The binder covered a patch of loops and the adjoining C-terminal helix on molybdopterin-guanine dinucleotide biosynthesis protein B from Gammaproteobacteria, a surface that mixed nonpolar side chains with acidic ones. All structures and effects on binding described here were computed, not measured.

The target sequence was: MQPMLGITGYSGSGKTTLLEKLLPELLRLGLRVSVIKHSHHNAQIDKEGKDSWRMKEAGATQVMLACDKRWALMTETPKSLTLDYLAQQFSPQMTDLILVEGFKQEPIVKILVHRQDMTKPCPPCDEYVIALATDYPVQTSVPLLDINNPTQIATFILAWYKTTT

The starting binder, a miniprotein of 80 residues, was: DAFDRLLAQLDRVIERVPERRRREIFGAVVVKIGGAGLIPDRVIERLRDWAENNPDAQIRRLAQQGLDALIEAQREQRAQ

Predicted starting complex, target first:
């Protein structure tokens, strides 16, 4: 299974923006990256009333929507959803590294993000945390990265990735 | 100090991290130890104890791998 790396932090901490900037940097460094993003609610992936939504409501356990450029597989999961199950859906032929946004309680290696303007204090760095990315100075026992420097963070991620393979 | 805290993190990996995740998390803490400064002998001795004496075969293998990496890093630090 491909290595997974969490990007975690409070809502509004800039996780999604950081991920958007990291993806091209990691690709430039030679890593094909896939992403798992947690939604807190029972998200509808397709719009109500669309053909794929209708097929799902009618009882299809999986619906594939495909066009010339891409496809998506929508799966109704009758069992408890696990991060490992989601990771297994990515092709090894297309994925070297899986970035995980959310799932902050999962026992995976992670980078914590935190910004100075957050009302909650920076979370403590436990055994899962390999770096902290902030826009302000912080005393910490892990490497401190600049959340506004995606090149620095991508270089750090590559160095970590090489230790897993 | 920082090494005592990092050794405590390895203790928690052994005690609490699910077996399928231990290799990755244990390795990440070993990397943090390698970057934390001049590696004291007590770190080497603790990893050696786990590699030789821990009842779990996976933990013995992970500790041996960490031990080998940190012995080399300590040797390089002392050669400078």
């Amino acid at each position: 299974m491909q290595p997974m790396l969490g990007i975690t932090g409070y809502s509004g901490s800039g996780k999604t923006t950081l991920l958007e900037k990291l993806l091209p940097e990691l690709l430039r460094l030679g890593l094909r990256v896939s992403v798992i993003k947690h939604s807190h609610h029972n998200a509808q992936i397709d719009k109500e009333g669309k053909d794929s939504w209708r097929m799902k409501e009618a009882g299809a356990t999986q619906v594939m929507l495909a066009c010339d450029k891409r496809w998506a597989l929508m799966t109704e999961t009758p069992k408890s959803l696990t991060l490992d199950y989601l990771a297994q859906q990515f092709s090894p032929q297309m994925t070297d590294l899986i970035l995980v946004e959310g799932f902050k309680q999962e026992p995976i290696v992670k980078i914590l993000v935190h910004r100075q303007d957050m009302t909650k204090p920076c979370p403590p760095c436990d055994e899962y945390v390999i770096a902290l990315a902030t826009d302000y100075p912080v005393q910490t026992s892990v490497p401190l990265l600049d959340i506004n420097n995606p090149t620095q963070i991508a270089t750090f991620i590559l160095a970590w990735y090489k230790t897993t393979t | 100090d920082a090494f005592d805290r990092l050794l405590a993190q390895l203790d928690r990996v052994i005690e609490r991290v699910p077996e399928r995740r231990r290799r990755e998390i244990f390795g990440a803490v070993v990397v943090k130890i390698g970057g934390a400064g001049l590696i004291p002998d007590r770190v080497i001795e603790r990893l050696r104890d786990w590699a030789e004496n821990n009842p779990d075969a996976q933990i013995r293998r992970l500790a041996q791998q960490g031990l080998d990496a940190l012995i080399e890093a300590q040797r390089e630090q002392r050669a400078q």

Each candidate carried one substitution in the binder and was ranked against the template, the best design up to that point.

The first candidate changed I to Q at position 25 in helix 2, where isoleucine lay against target I108, V109, E127 and Y128. What this did, in the prediction, was leave binding about as it was, and the template stayed. Glutamine kept V109 and Y128, while a shifted pose traded contacts elsewhere, perhaps evenly.

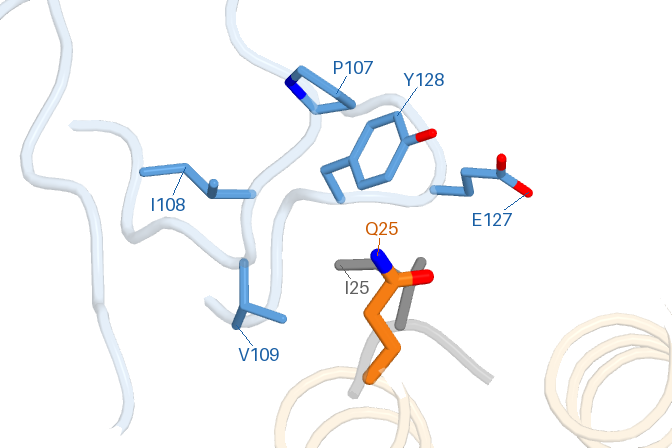
I to Q at position 25, with the old side chain gray, the new one orange, and target P107, I108, V109, E127 and Y128 blue. The close-ups each come from a single predicted structure, whose polar contacts are dashed; the text goes by what most predictions agree on, which may be fewer bonds.

K to H at position 32 replaced a helix 2 lysine that hydrogen-bonded to the backbone of target V129. This variant was predicted to be less able to bind. Histidine rested on target V142 and P143 without that bond, and as the pose moved, binder R12 lost its salt bridge to target E127. The shorter ring probably could not reproduce lysine's reach.

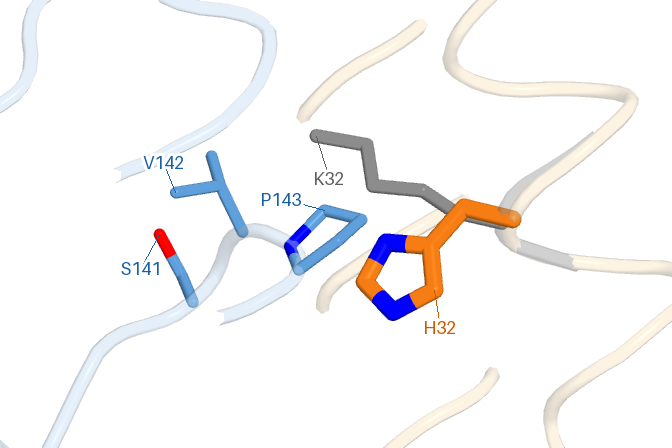
K to H at position 32, with the old binder laid onto the new pose, beside target S141, V142 and P143.

A to G at position 28 removed a helix 2 methyl group that grazed target V109 and I130. The substitution strongly favored complex formation in the model, and this candidate became the template. Glycine itself only brushed target I130 and W160, but the binder resettled: its R23 bonded to the backbone of target M1, and its E24 reached target P3 and W160, while some contacts with target E127 and Y128 were lost. Removing the methyl may have let the helix seat better, outweighing glycine's usual cost to helix stability.

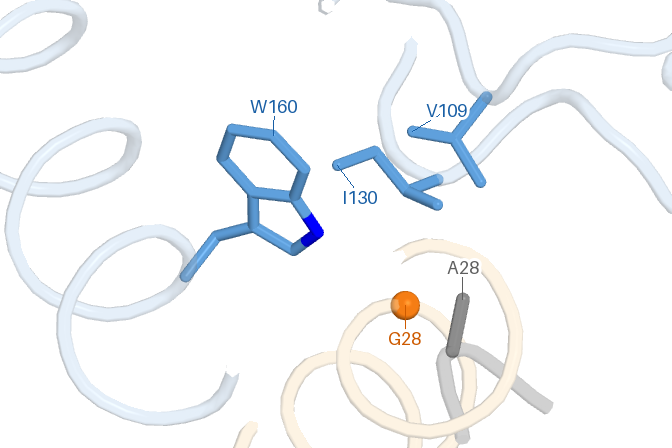
A to G at position 28, with target V109, I130 and W160.

In helix 4, L to Y at position 62 replaced a leucine that scarcely reached target T163. With it applied, predicted binding was reduced. Tyrosine found no stable partner on the target, and the contacts did not explain the decline.

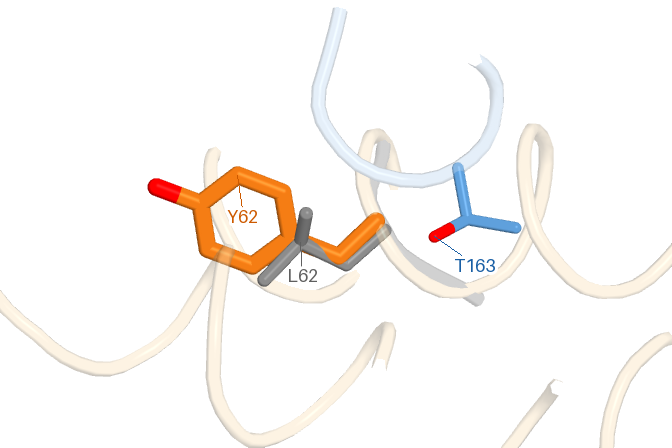
L to Y at position 62, near target T163.

V to W at position 31 enlarged a helix 2 residue nestled against target I130, F156 and W160. With tryptophan present, the binder's hold was expected to stay about the same, and valine was kept. The indole retained F156 and W160 but exchanged I130 for target A159 and T163. The pose shifted, and gains around binder Q9 may have offset losses at binder R23 and E24.

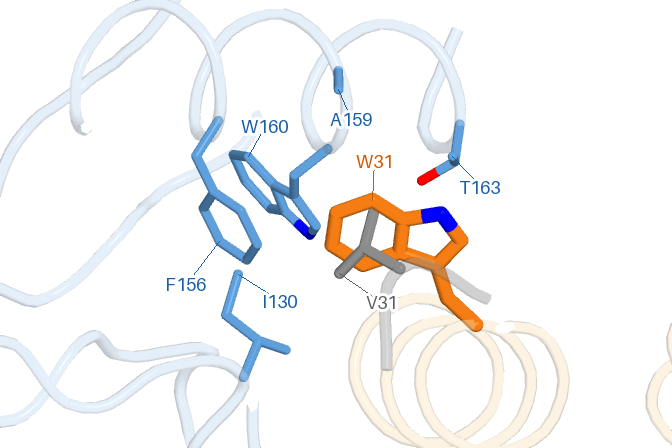
V to W at position 31, with target I130, F156, A159, W160 and T163.

G to M at position 28 put a long side chain where glycine had skimmed target I130 and W160. Its effect was to reduce computed binding. Methionine touched target V109, Y128 and I130, but binder K32 came away from target V142 and P143. Since alanine also ranked below glycine, a side chain here seemed to hinder the seating of neighboring residues.

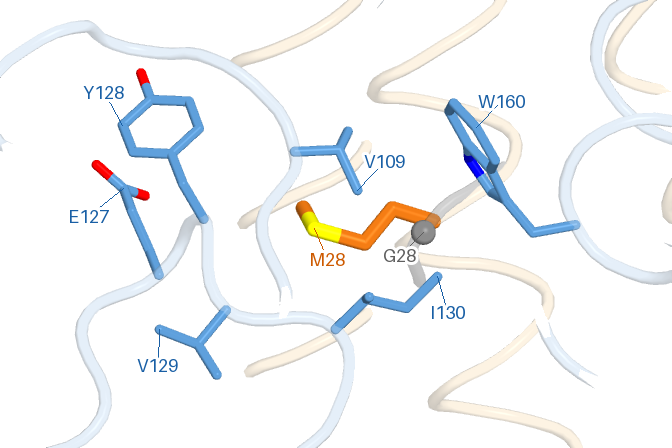
G to M at position 28, with target V109, Y128, I130 and W160.

K to R at position 32 altered the lysine, which in this template lay along target I130, V142 and P143. The variant was predicted to be far less able to bind. It could not be placed reliably on the target, so no new contacts could be read. Positive charge alone was apparently insufficient, and the broad guanidinium group may have fitted poorly.

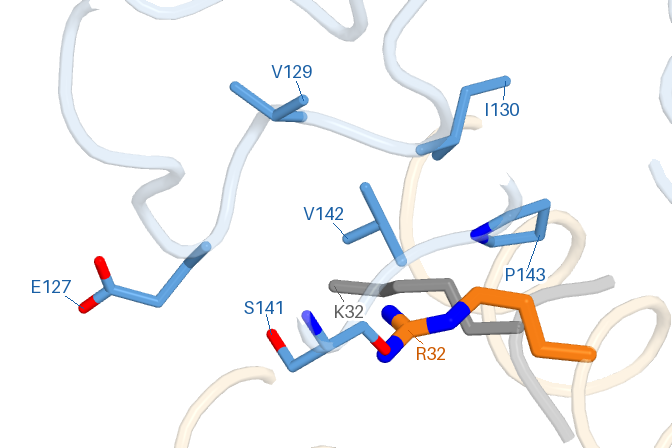
K to R at position 32, with target E127, V129, I130, V142 and P143.

R to F at position 23 replaced a helix 2 arginine that bonded to the backbone of target M1 and leaned on target P3 and T164. The substitution disfavored the modelled complex. Phenylalanine kept P3 and T164 but could not donate the hydrogen bond, a plausible cause of the decline. Binder R21 and K32 also lost contacts.

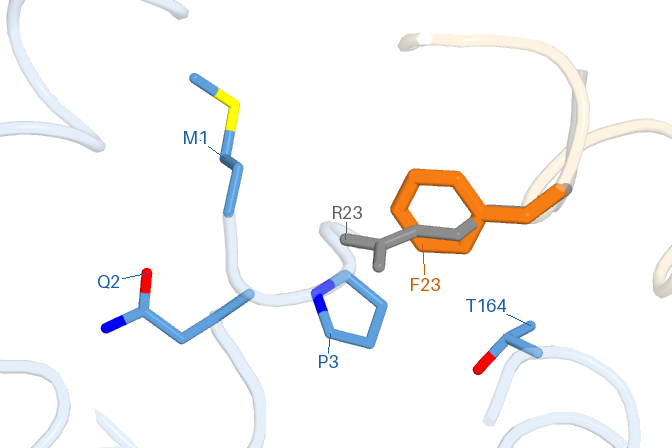
R to F at position 23, with target M1, Q2, P3 and T164.

K to Q at position 32 put a neutral amide in place of the lysine on target I130, V142 and P143. With this change, predicted binding fell sharply, and no dependable pose emerged. Together with histidine and arginine, glutamine suggested that the site needed lysine's particular combination of a slender chain and a compact charged tip.

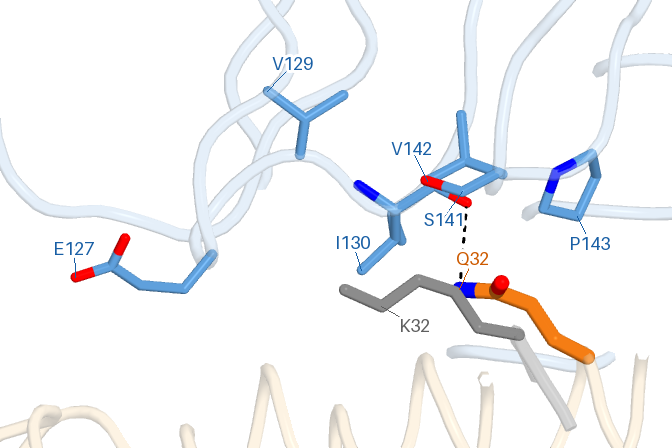
K to Q at position 32, with target E127, V129, I130, V142 and P143.

R to Y at position 21 changed a helix 2 arginine that formed a salt bridge with target D84. With tyrosine present, the binder's hold was expected to loosen. Tyrosine still hydrogen-bonded to D84, but a neutral hydroxyl was probably a poorer partner for the carboxylate than a positive charge.

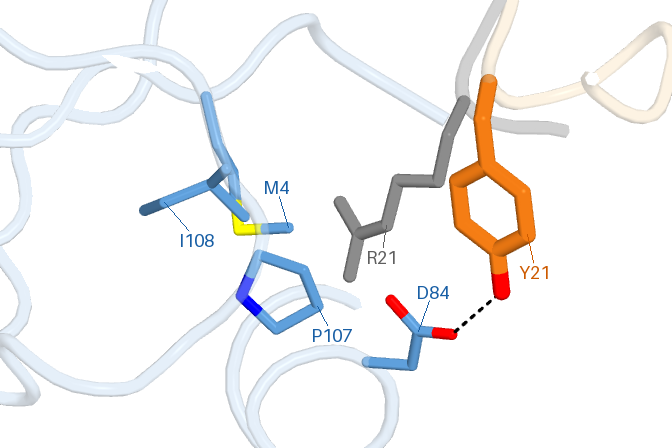
R to Y at position 21, with target M4, D84, P107 and I108.

I to Q at position 25 was next made in the template bearing G28, where isoleucine touched target V109 and Y128. What it did here was boost predicted binding, and the candidate became the template. Glutamine touched the same residues, so the contacts left the gain unexplained. Its neutral showing earlier suggested that its value depended on the pose that came with binder G28.

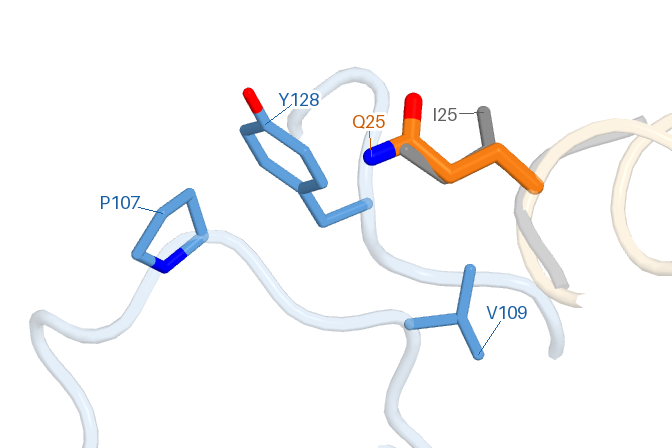
I to Q at position 25, with target P107, V109 and Y128.

V to T at position 30 swapped a methyl for a hydroxyl on a helix 2 residue in glancing contact with target T163. The variant was computed to bind less well. Threonine's contact was equally faint, so the cause may have lain within the binder itself.

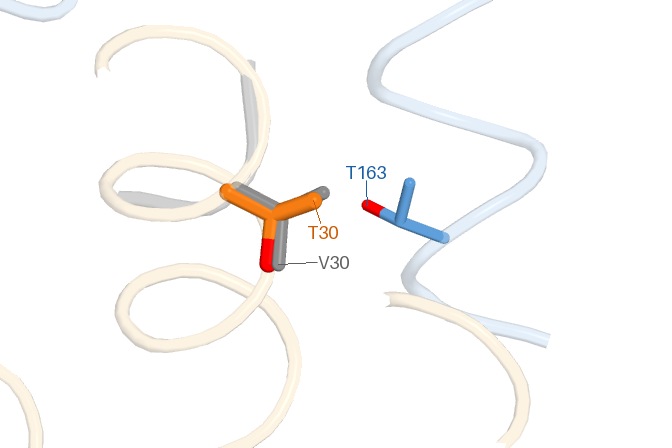
V to T at position 30, near target T163.

E to I at position 24 replaced a helix 2 glutamate that lay against target P3 and W160, hydrogen-bonded to the backbone of target M4, and bonded through its own backbone to W160. The substitution strongly disfavored complex formation in the prediction. Isoleucine touched target P3, V109, W160 and T164, but the hydrogen bonds vanished and binder Q25 lost target V109. Added nonpolar contact apparently could not replace that polar anchoring.

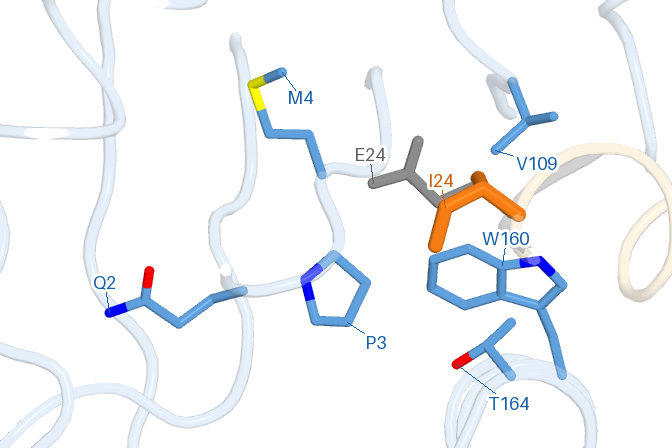
E to I at position 24, with target P3, M4, V109, W160 and T164.

G to N at position 27 added a side chain where helix 2 passed lightly over target W160 and T163. With it applied, predicted binding was roughly maintained, and the template stayed. Asparagine settled on both residues and bonded to the backbone of W160. This was perhaps cancelled by the loss of the links from binder R21 to target D84 and from binder R23 to target M1.

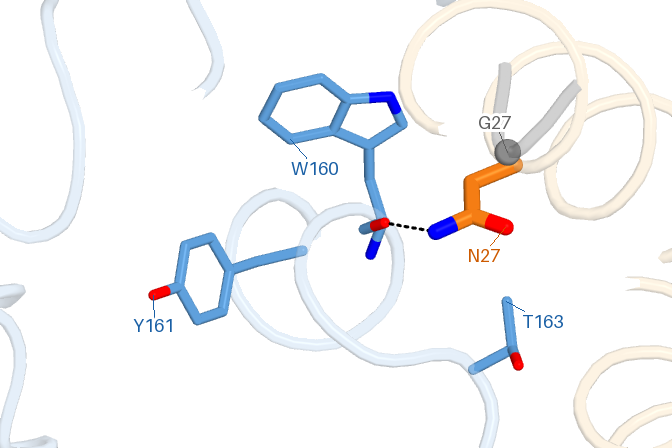
G to N at position 27, with target W160, Y161 and T163.

A to Y at position 69 enlarged a helix 4 residue that had no lasting contact with the target. With tyrosine present, the binder's hold was expected to tighten, and the substitution was kept. The ring lay on target A159 and T163, and binder Q65 also met T163. Tyrosine probably spanned a gap to the target's C-terminal helix that alanine could not.

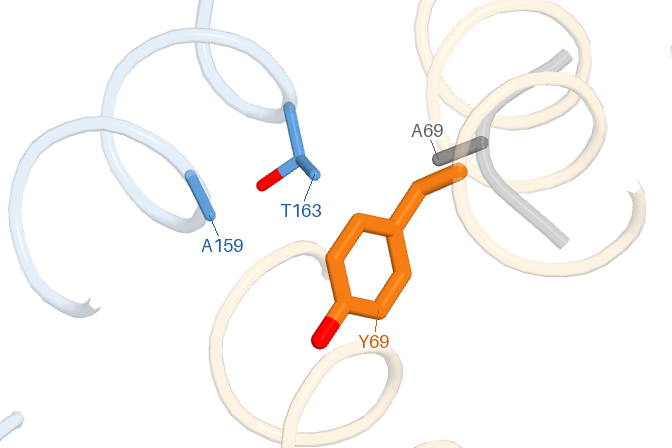
A to Y at position 69, with target A159 and T163.

The best design overall combined Q25, G28 and Y69. It ranked far above the start, with a confidently predicted interface, and its sequence was: DAFDRLLAQLDRVIERVPERRRREQFGGVVVKIGGAGLIPDRVIERLRDWAENNPDAQIRRLAQQGLDYLIEAQREQRAQ

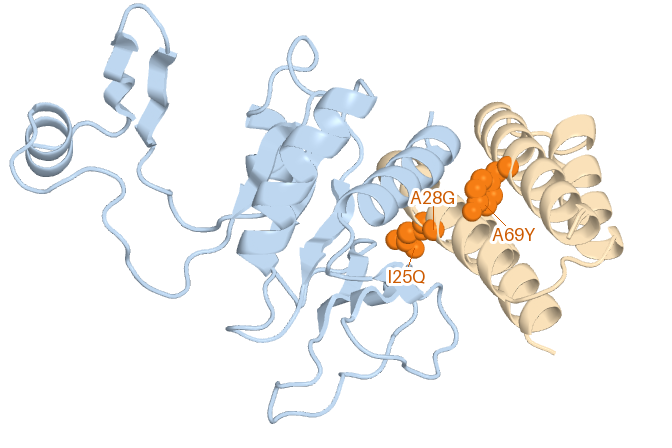
The whole final complex, with the target pale blue, the binder pale orange, and the side chains that differ from the start as orange spheres.

On this target, the predictions favored an interface carried by binder helix 2. It used arginines at positions 20 and 21 to pair with target D84, arginine at 23 and glutamate at 24 to bond to the target's N-terminal backbone, and a nonpolar residue at 31 against target F156 and W160. Lysine was preferred at 32, lying along target I130, V142 and P143 and bonding to the backbone of target E127. The predictions also favored glycine at 28, glutamine at 25 once that glycine was present, and tyrosine at 69 to extend helix 4's contact with the target's C-terminal helix. They weighed against side chains at 28, tyrosine at 62, threonine at 30 and the neutral replacements tried at 21 and 23, and most heavily against giving up the glutamate at 24 or the lysine at 32.